Engineer: The target is BBRPI, from Eubacteriales, possibly just one domain of it. The site mixes exposed hydrophobic side chains with charged ones, across strands and loops. How can an antibody Fv cover the greasy parts without stranding the charges?
The target sequence: MNNDNRGTISQQGNIMRIDNALVEEVSAPNRATGYLLVSYAVLKPKGMTSIQLLRLNIGRNTVILNSFGLSMCLCDIRKGMWIDSLFSPIMTRSIPPQSSAFLIVARRELKSSVSVTTDRIAMVDVNNNFLYTGNPNNINSQIRFALSNSTTISDRNGNPVSLRSLRPGQMVRVTHANFQTASIPPQTTAFHVQLL
The starting Fv: VH: QVQLVESGAEVKKPGSSVKVSCKASGGVFKYYDYSWVRQAPGRGLEWMGRFSLQYGTTNYAQNFPGRVTITADKSTSTVYMELRSLTSDDTAVYYCARSLDTGALHVWGQGTMVTVSS VL: AIRMTQSPSTLSASVGDRVTITCRASQTIDTKLAWYQQKPGKAPKLLIYDATKVYSGVPSRFSGSGSGTEFTLTISSLQPDDFATYYCQQGYDEDELTFGQGTRLEIK

Folding the sequences together gives this model.
Amino acid sequence: MNNDNRGTISQQGNIMRIDNALVEEVSAPNRATGYLLVSYAVLKPKGMTSIQLLRLNIGRNTVILNSFGLSMCLCDIRKGMWIDSLFSPIMTRSIPPQSSAFLIVARRELKSSVSVTTDRIAMVDVNNNFLYTGNPNNINSQIRFALSNSTTISDRNGNPVSLRSLRPGQMVRVTHANFQTASIPPQTTAFHVQLL
Amino acid sequence: QVQLVESGAEVKKPGSSVKVSCKASGGVFKYYDYSWVRQAPGRGLEWMGRFSLQYGTTNYAQNFPGRVTITADKSTSTVYMELRSLTSDDTAVYYCARSLDTGALHVWGQGTMVTVSS
Amino acid sequence: AIRMTQSPSTLSASVGDRVTITCRASQTIDTKLAWYQQKPGKAPKLLIYDATKVYSGVPSRFSGSGSGTEFTLTISSLQPDDFATYYCQQGYDEDELTFGQGTRLEIK
Repeated sequence: MNNDNRGTISQQGNIMRIDNALVEEVSAPNRATGYLLVSYAVLKPKGMTSIQLLRLNIGRNTVILNSFGLSMCLCDIRKGMWIDSLFSPIMTRSIPPQSSAFLIVARRELKSSVSVTTDRIAMVDVNNNFLYTGNPNNINSQIRFALSNSTTISDRNGNPVSLRSLRPGQMVRVTHANFQTASIPPQTTAFHVQLL
Repeated sequence: QVQLVESGAEVKKPGSSVKVSCKASGGVFKYYDYSWVRQAPGRGLEWMGRFSLQYGTTNYAQNFPGRVTITADKSTSTVYMELRSLTSDDTAVYYCARSLDTGALHVWGQGTMVTVSS
Repeated sequence: AIRMTQSPSTLSASVGDRVTITCRASQTIDTKLAWYQQKPGKAPKLLIYDATKVYSGVPSRFSGSGSGTEFTLTISSLQPDDFATYYCQQGYDEDELTFGQGTRLEIK
């Protein structure tokens, strides 16, 4: 079990949010009551991370979705799954604290963090569906983006365009996976390419 | 609703060692810190050390140099404290306790009386 | 180590009295202060953590205040069940937790 990727709690106005909480316990004794016991990270002094527990109470108005945004039953959530949640800032004084969940998004894998790279196109490889950014004369400045069937490309006006329409020197904003291979140049997966 | 149950009372001779166990039930074991606190008859509370399950690390009070070892067994949800080179000054009740992230000890075992006499 | 000093060492009071126990730290501990109640032959029970937060199941007559180096535990209307010894404890130095010497509360 990968425990080092848990997210932290943040507050946006009157709503609490957590991404990548790990499900530690599920209780679904009936339609009217239920909860998820989840673990999350808290940053401590000296660069340490503390793992804390939170009980998210599930009521009839709690929305539970899978990672595709489709309705999901509390009964399908298992220990070891990952969730995102929006929940009440009002918490009990118990240990662990309890709050009412407004939204649960459940998945079996860690939510992919997306990253954004803004740079000039160094090269376009249409035959292999690669887009390179960075300095064309300095491979160590470059990132190679693999495009898939799901990758979208938009011109400055938001219209869809193909990879073959892109040219070296154009400025792009690439939304991509937050991991990279150890190769030179590093490779990652592009989700969206926006001409600037 | 976590409960901590300690092993039974011990009578020991000076120079020997004692190992007290503390079994946790009713909750998640592996993300908490567990401390040992002792209390000599008629005296105050004295923190001895801590085991952090989430980091696998220990910290020991400076008053017990090299004499205390705290370990844990995740498969049995049990924390152990071993105190070596016992003297009569070590006669006390030994408590295990679970820590909040603020250092507060919110759940306590029932205590284990250790009597050291010649 | 951070020294924690309680006052008074012994306190006598009547049922219904407002009781205040003080705890002083030898250096700032921000709000990392806990209060415990202990009865003879029993384990301590947590009352207050983070200086002011009342632990689950603790009667509302108990409250805590303070920050930095000076802290108080208050019992607003003393009950017969409150006869006990009270300890403060700092958690600021996570490597060396320390307790106050205790305050014995006697009911007249």

Analyst: All structures and binding effects here come from computation, not measurement. Numbering is sequential along each chain; H: marks the heavy chain, L: the light, and unprefixed residues are the target's. Each variant is compared with its parent, the best design so far.

Engineer: The start has no reliable pose, so its contacts are unknown. Is H:Q54I/Y55T, in CDR-H2, positive, negative or null for predicted affinity?

Analyst: Negative, most likely. The variant finds no reliable pose either, so contacts offer no explanation.

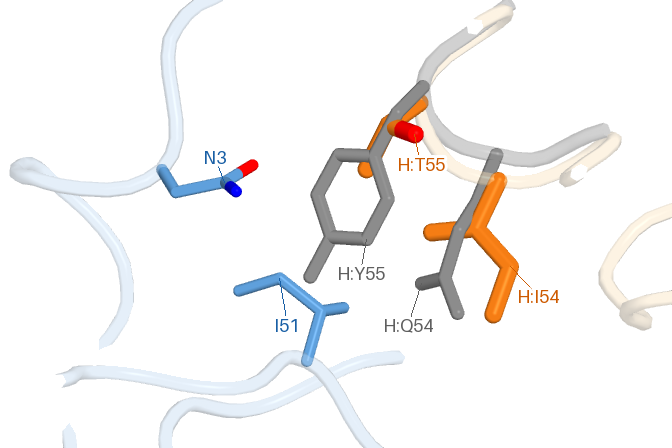
H:Q54I/Y55T near Asn3 and Ile51, with the old binder laid onto the new pose, old side chains gray, new ones orange and target residues blue. In every panel, a dashed line is a polar contact in that particular model; the text counts only contacts that most of the models share.

Engineer: H:V28I alters CDR-H1 of that same unplaced parent. Beneficial, detrimental or neutral?

Analyst: Beneficial, by prediction, and it becomes the parent. A pose emerges with H:Ile28 against Leu37 and Leu53. The extra carbon probably helps it reach this hydrophobic patch.

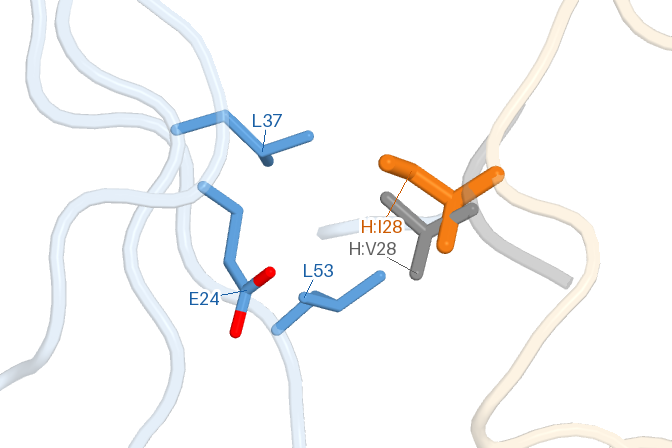
H:V28I with Glu24, Leu37 and Leu53.

Engineer: H:Tyr31 in CDR-H1 hydrogen-bonds to Arg6 and Glu24 and lies against Ile51 and Leu53. H:Gln54 touches Ser50 and bonds to Ile51's backbone. True or false: H:Y31T/Q54Y would outperform the parent.

Analyst: False, it is predicted to underperform badly, with no dependable pose. Threonine may be too short and tyrosine too bulky, but their effects can't be separated.

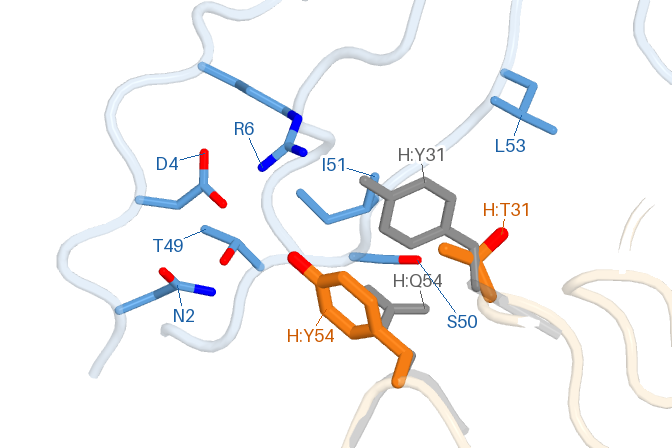
H:Y31T/Q54Y with Arg6, Ser50, Ile51 and Leu53.

Engineer: H:Ile28 covers those leucines, and H:Asp101 in CDR-H3 forms a salt bridge with Lys44. Is H:I28T/D101S a stronger or weaker binder?

Analyst: Much weaker in the model, and the pose is lost. Reduced hydrophobic cover, the missing charge, or both could be responsible.

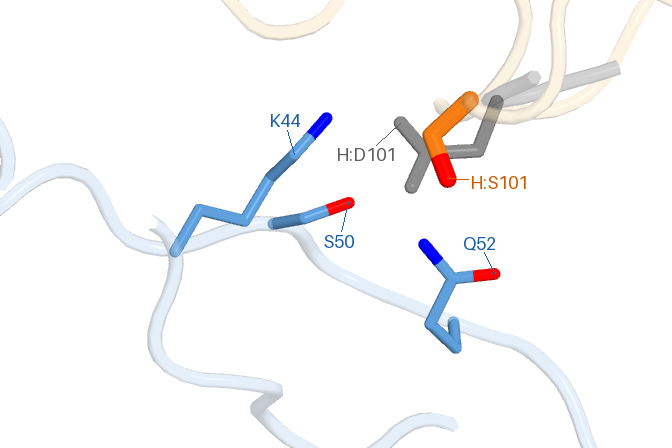
H:D101S with Lys44, Ser50 and Gln52.

Engineer: H:Tyr55 rests on Met48 and bonds to Thr49's backbone. Is H:Y55R favourable?

Analyst: Yes, predicted favourable, and it carries forward. H:Arg55 holds no steady contact, while H:Leu100 takes over from H:Ile28 against Leu53. The contacts don't really explain the gain.

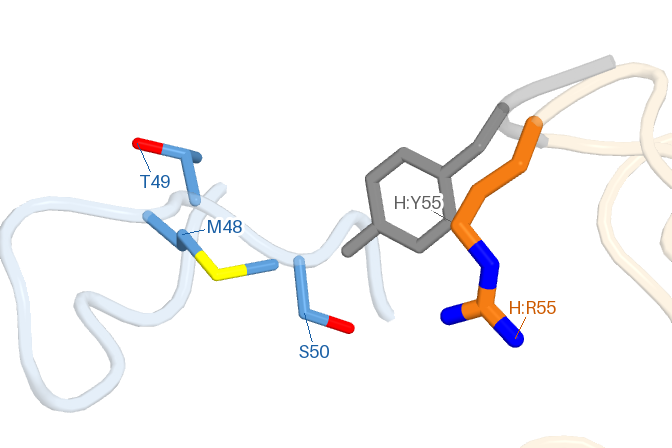
H:Y55R with Met48, Thr49 and Ser50.

Engineer: H:Tyr31 now also touches Ser39, and L:Ser56 in CDR-L2 meets Ser94. How do you rate H:Y31R/L:S56G?

Analyst: Strongly negative, most likely, with no settled pose. Arginine beside Arg6 could be repelled, though glycine also removes a contacting side chain.

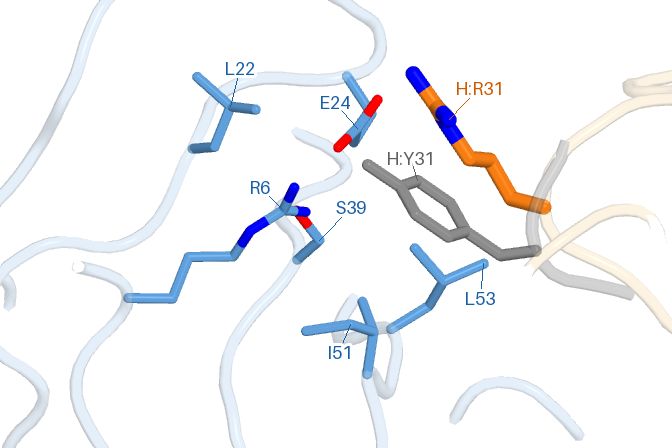
H:Y31R with Arg6, Glu24, Ile51 and Leu53.

Engineer: H:Lys30 in CDR-H1 pairs with Glu24, and L:Glu94 in CDR-L3 with Lys44. Which label fits H:K30E/L:E94Q?

Analyst: Severely detrimental, as modelled, and no convincing pose remains. One salt bridge would become a repulsion and the other lose its charge; either might matter.

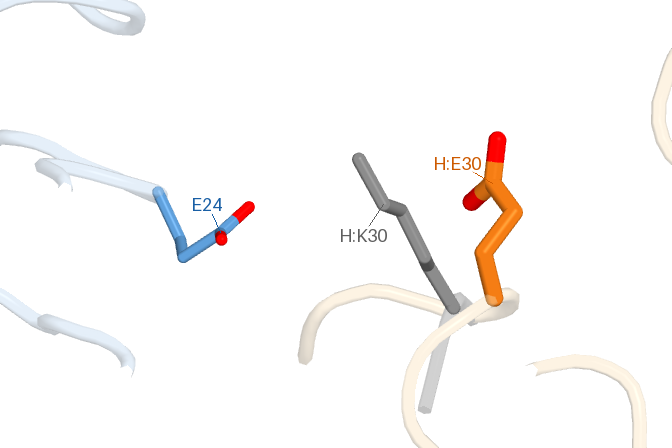
H:K30E with Glu24.

Engineer: H:His106 in CDR-H3 sits against Ile95. True or false: H:H106M would beat the parent.

Analyst: False, it is expected to underperform. Methionine still touches Ile95. Elsewhere H:Asp101 gains a hydrogen bond to Ser50, but H:Lys30 loses Glu24 and H:Arg55 nears the like-charged Lys44. Perhaps a flexible chain seats the loop less well than the ring.

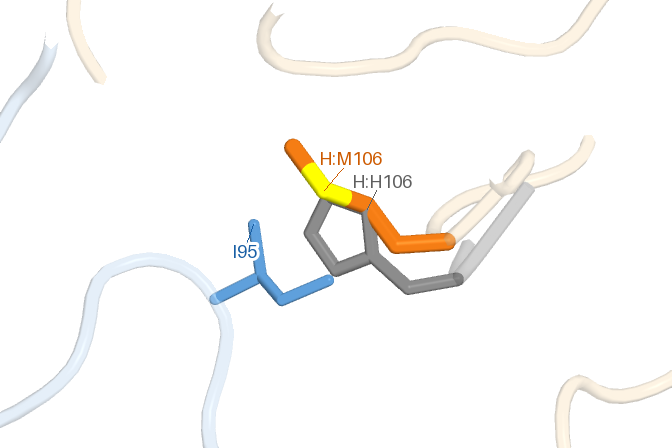
H:H106M with Ile95.

Engineer: H:Y31G/L:V54T changes that bonded tyrosine and a CDR-L2 valine that only grazes Arg93. Stronger or weaker?

Analyst: Far weaker, by prediction, without a credible pose. I suspect the missing ring and hydroxyl, though this pair doesn't isolate them.

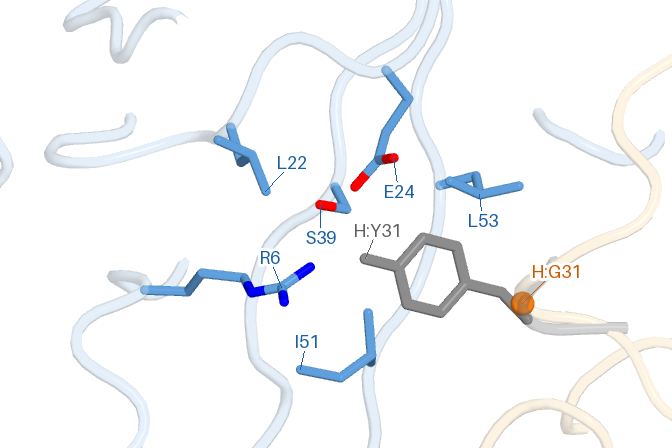
H:Y31G with Arg6, Glu24, Ile51 and Leu53.

Engineer: H:Tyr32 in CDR-H1 leans on Leu53. Is H:Y32F favourable?

Analyst: No, the prediction is very unfavourable. Phenylalanine keeps Leu53, which H:Ile28 regains, and H:Gln54 picks up Ser50. But H:Leu100 leaves Leu53 and Pro96, and L:Tyr49 loses its bond to Arg93's backbone. Removing the hydroxyl seems to shift the neighbours.

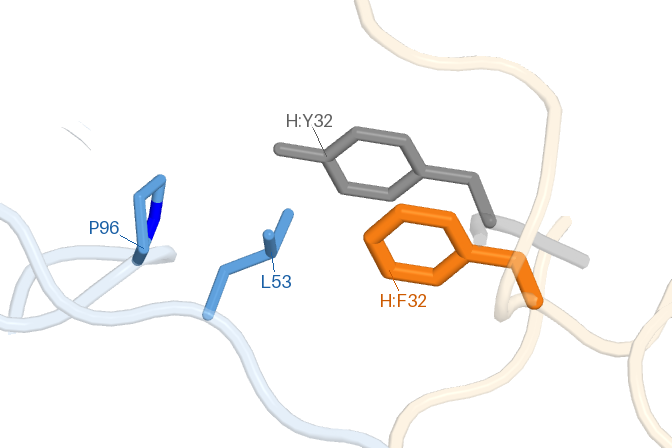
H:Y32F with Leu53 and Pro96.

Engineer: How do you rate H:Y32W, at that same Leu53 contact?

Analyst: Strongly negative, most likely. No reliable pose survives. The larger ring may crowd H:Leu100, which also lies on Leu53.

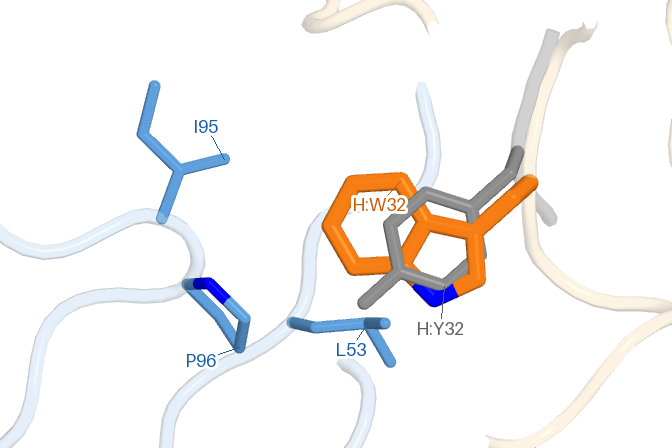
H:Y32W with Leu53, Ile95 and Pro96.

Engineer: H:Y31W replaces the tyrosine bonded to Arg6 and Glu24. Which label?

Analyst: Heavily detrimental, in the model. Tryptophan keeps most of the packing and the Glu24 bond, but loses Ser39 and the Arg6 bond. Tyrosine's hydroxyl can both donate and accept, whereas the indole NH only donates, which may explain the loss.

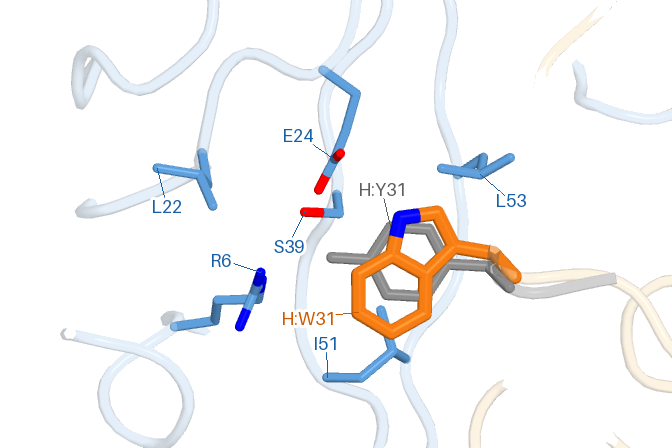
H:Y31W with Arg6, Glu24, Ser39 and Ile51.

Engineer: H:Tyr32 touches Leu53, and H:Leu100 in CDR-H3 covers Leu53, Ile95 and Pro96. True or false: H:Y32W/L100Q would outperform the parent.

Analyst: True, it is predicted to, and it becomes the parent. H:Trp32 now spans Leu53, Ile95 and Pro96, while H:Gln100 lies against Gln52 and Ile95. Since tryptophan alone fares badly, glutamine probably makes room for it. The gain comes despite H:Lys30 losing Glu24, H:Tyr31 losing Ser39 and H:Arg55 approaching Lys44.

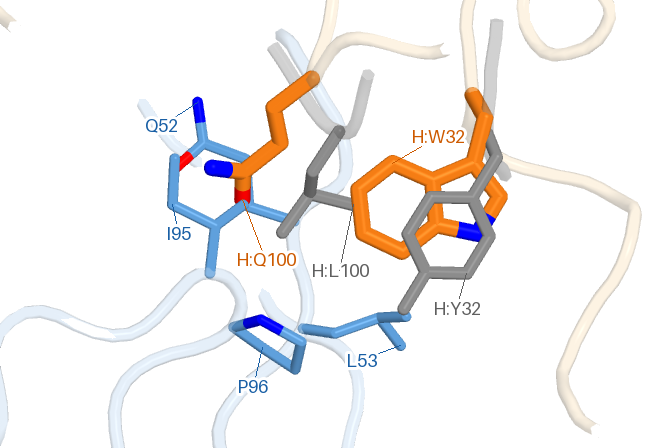
H:Y32W/L100Q with Gln52, Leu53, Ile95 and Pro96.

Engineer: H:Gln54 touches Ile51 and bonds to its backbone; H:Arg98 in CDR-H3 just brushes Ile95. Is H:Q54M/R98H stronger or weaker?

Analyst: Much weaker, as computed, with no trustworthy pose. Methionine's side chain can't replace that hydrogen bond, though histidine might also disturb CDR-H3.

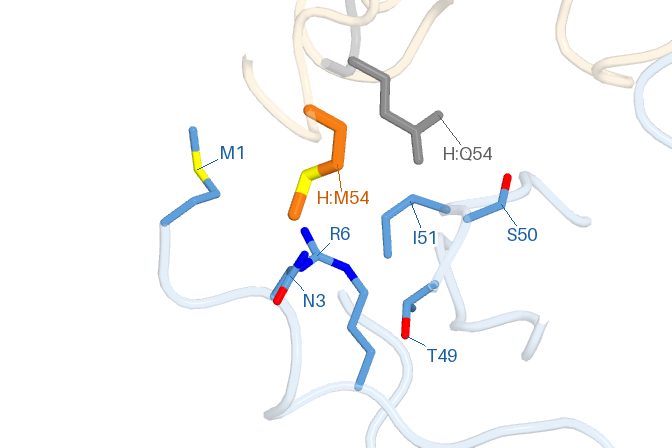
H:Q54M with Arg6, Ser50 and Ile51.

Engineer: H:Thr58 in CDR-H2 has no lasting contact, while H:Asp101 engages Lys44 and Ser50. Is H:T58A/D101E favourable?

Analyst: Yes, predicted favourable, and both carry forward. H:Glu101 keeps the salt bridge and hydrogen bond, H:Ala58 stays off the target, and H:Tyr31 gains packing against Arg6 and Ser39. Glutamate's reach may ease the fit, but neither substitution can claim the credit alone.

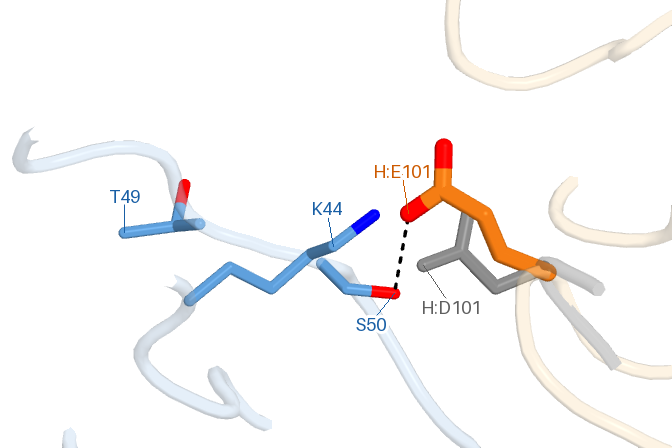
H:D101E with Lys44, Thr49 and Ser50.

Engineer: H:Thr102 in CDR-H3 only skims Lys44 and Gln52. How do you rate H:T102D?

Analyst: Null, most likely, so the parent stays. Aspartate forms a salt bridge with Lys44, but that lysine already has acidic partners, so another may add little.

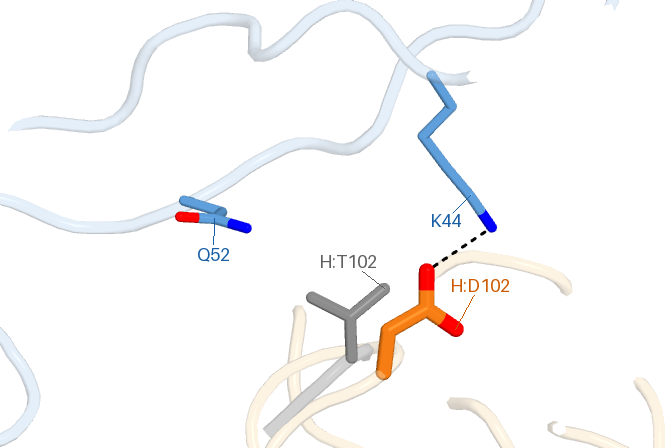
H:T102D with Lys44 and Gln52.

Engineer: Which design comes out best?

Analyst: The one carrying H:V28I/Y32W/Y55R/T58A/L100Q/D101E, with the light chain unchanged. It is predicted to bind far better than the start, with a confidently modelled interface.
Its sequence: VH: QVQLVESGAEVKKPGSSVKVSCKASGGIFKYWDYSWVRQAPGRGLEWMGRFSLQRGTANYAQNFPGRVTITADKSTSTVYMELRSLTSDDTAVYYCARSQETGALHVWGQGTMVTVSS VL: AIRMTQSPSTLSASVGDRVTITCRASQTIDTKLAWYQQKPGKAPKLLIYDATKVYSGVPSRFSGSGSGTEFTLTISSLQPDDFATYYCQQGYDEDELTFGQGTRLEIK

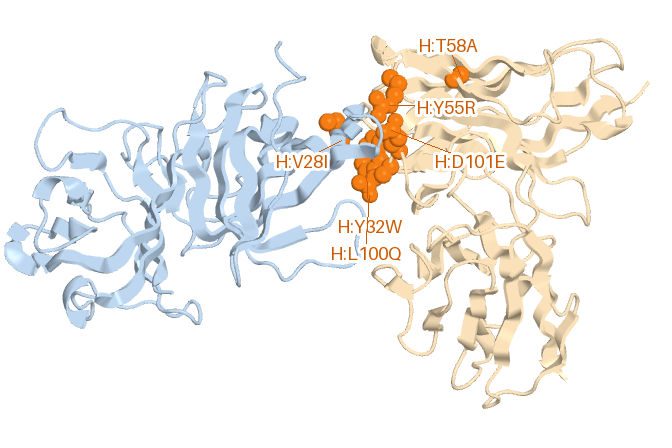
The final complex, target pale blue and binder pale orange, with side chains that differ from the start as orange spheres.

Engineer: What does this target want from a binder?

Analyst: The predictions favour hydrophobic cover edged with matched polar groups. In CDR-H1, that means H:Ile28 on Leu37, H:Tyr31 bonding to Arg6 and Glu24, and H:Trp32 over Leu53, Ile95 and Pro96, provided H:Gln100 accompanies it. H:Gln54 and H:Arg55 bond to the backbone at Ile51 and Thr49. H:His106 holds Ile95, while L:Tyr49, L:Lys53, L:Tyr55 and L:Ser56 line the loop from Arg93 to Ile95.

They also favour complementary charges: H:Lys30 for Glu24, and H:Glu101 and L:Glu94 for Lys44, where a further acid brings no gain. They argue against replacing H:Tyr31 or H:His106, against phenylalanine or tryptophan at H:32 alongside H:Leu100, and, less certainly because those substitutions come in pairs, against giving up H:Gln54 or the salt bridges.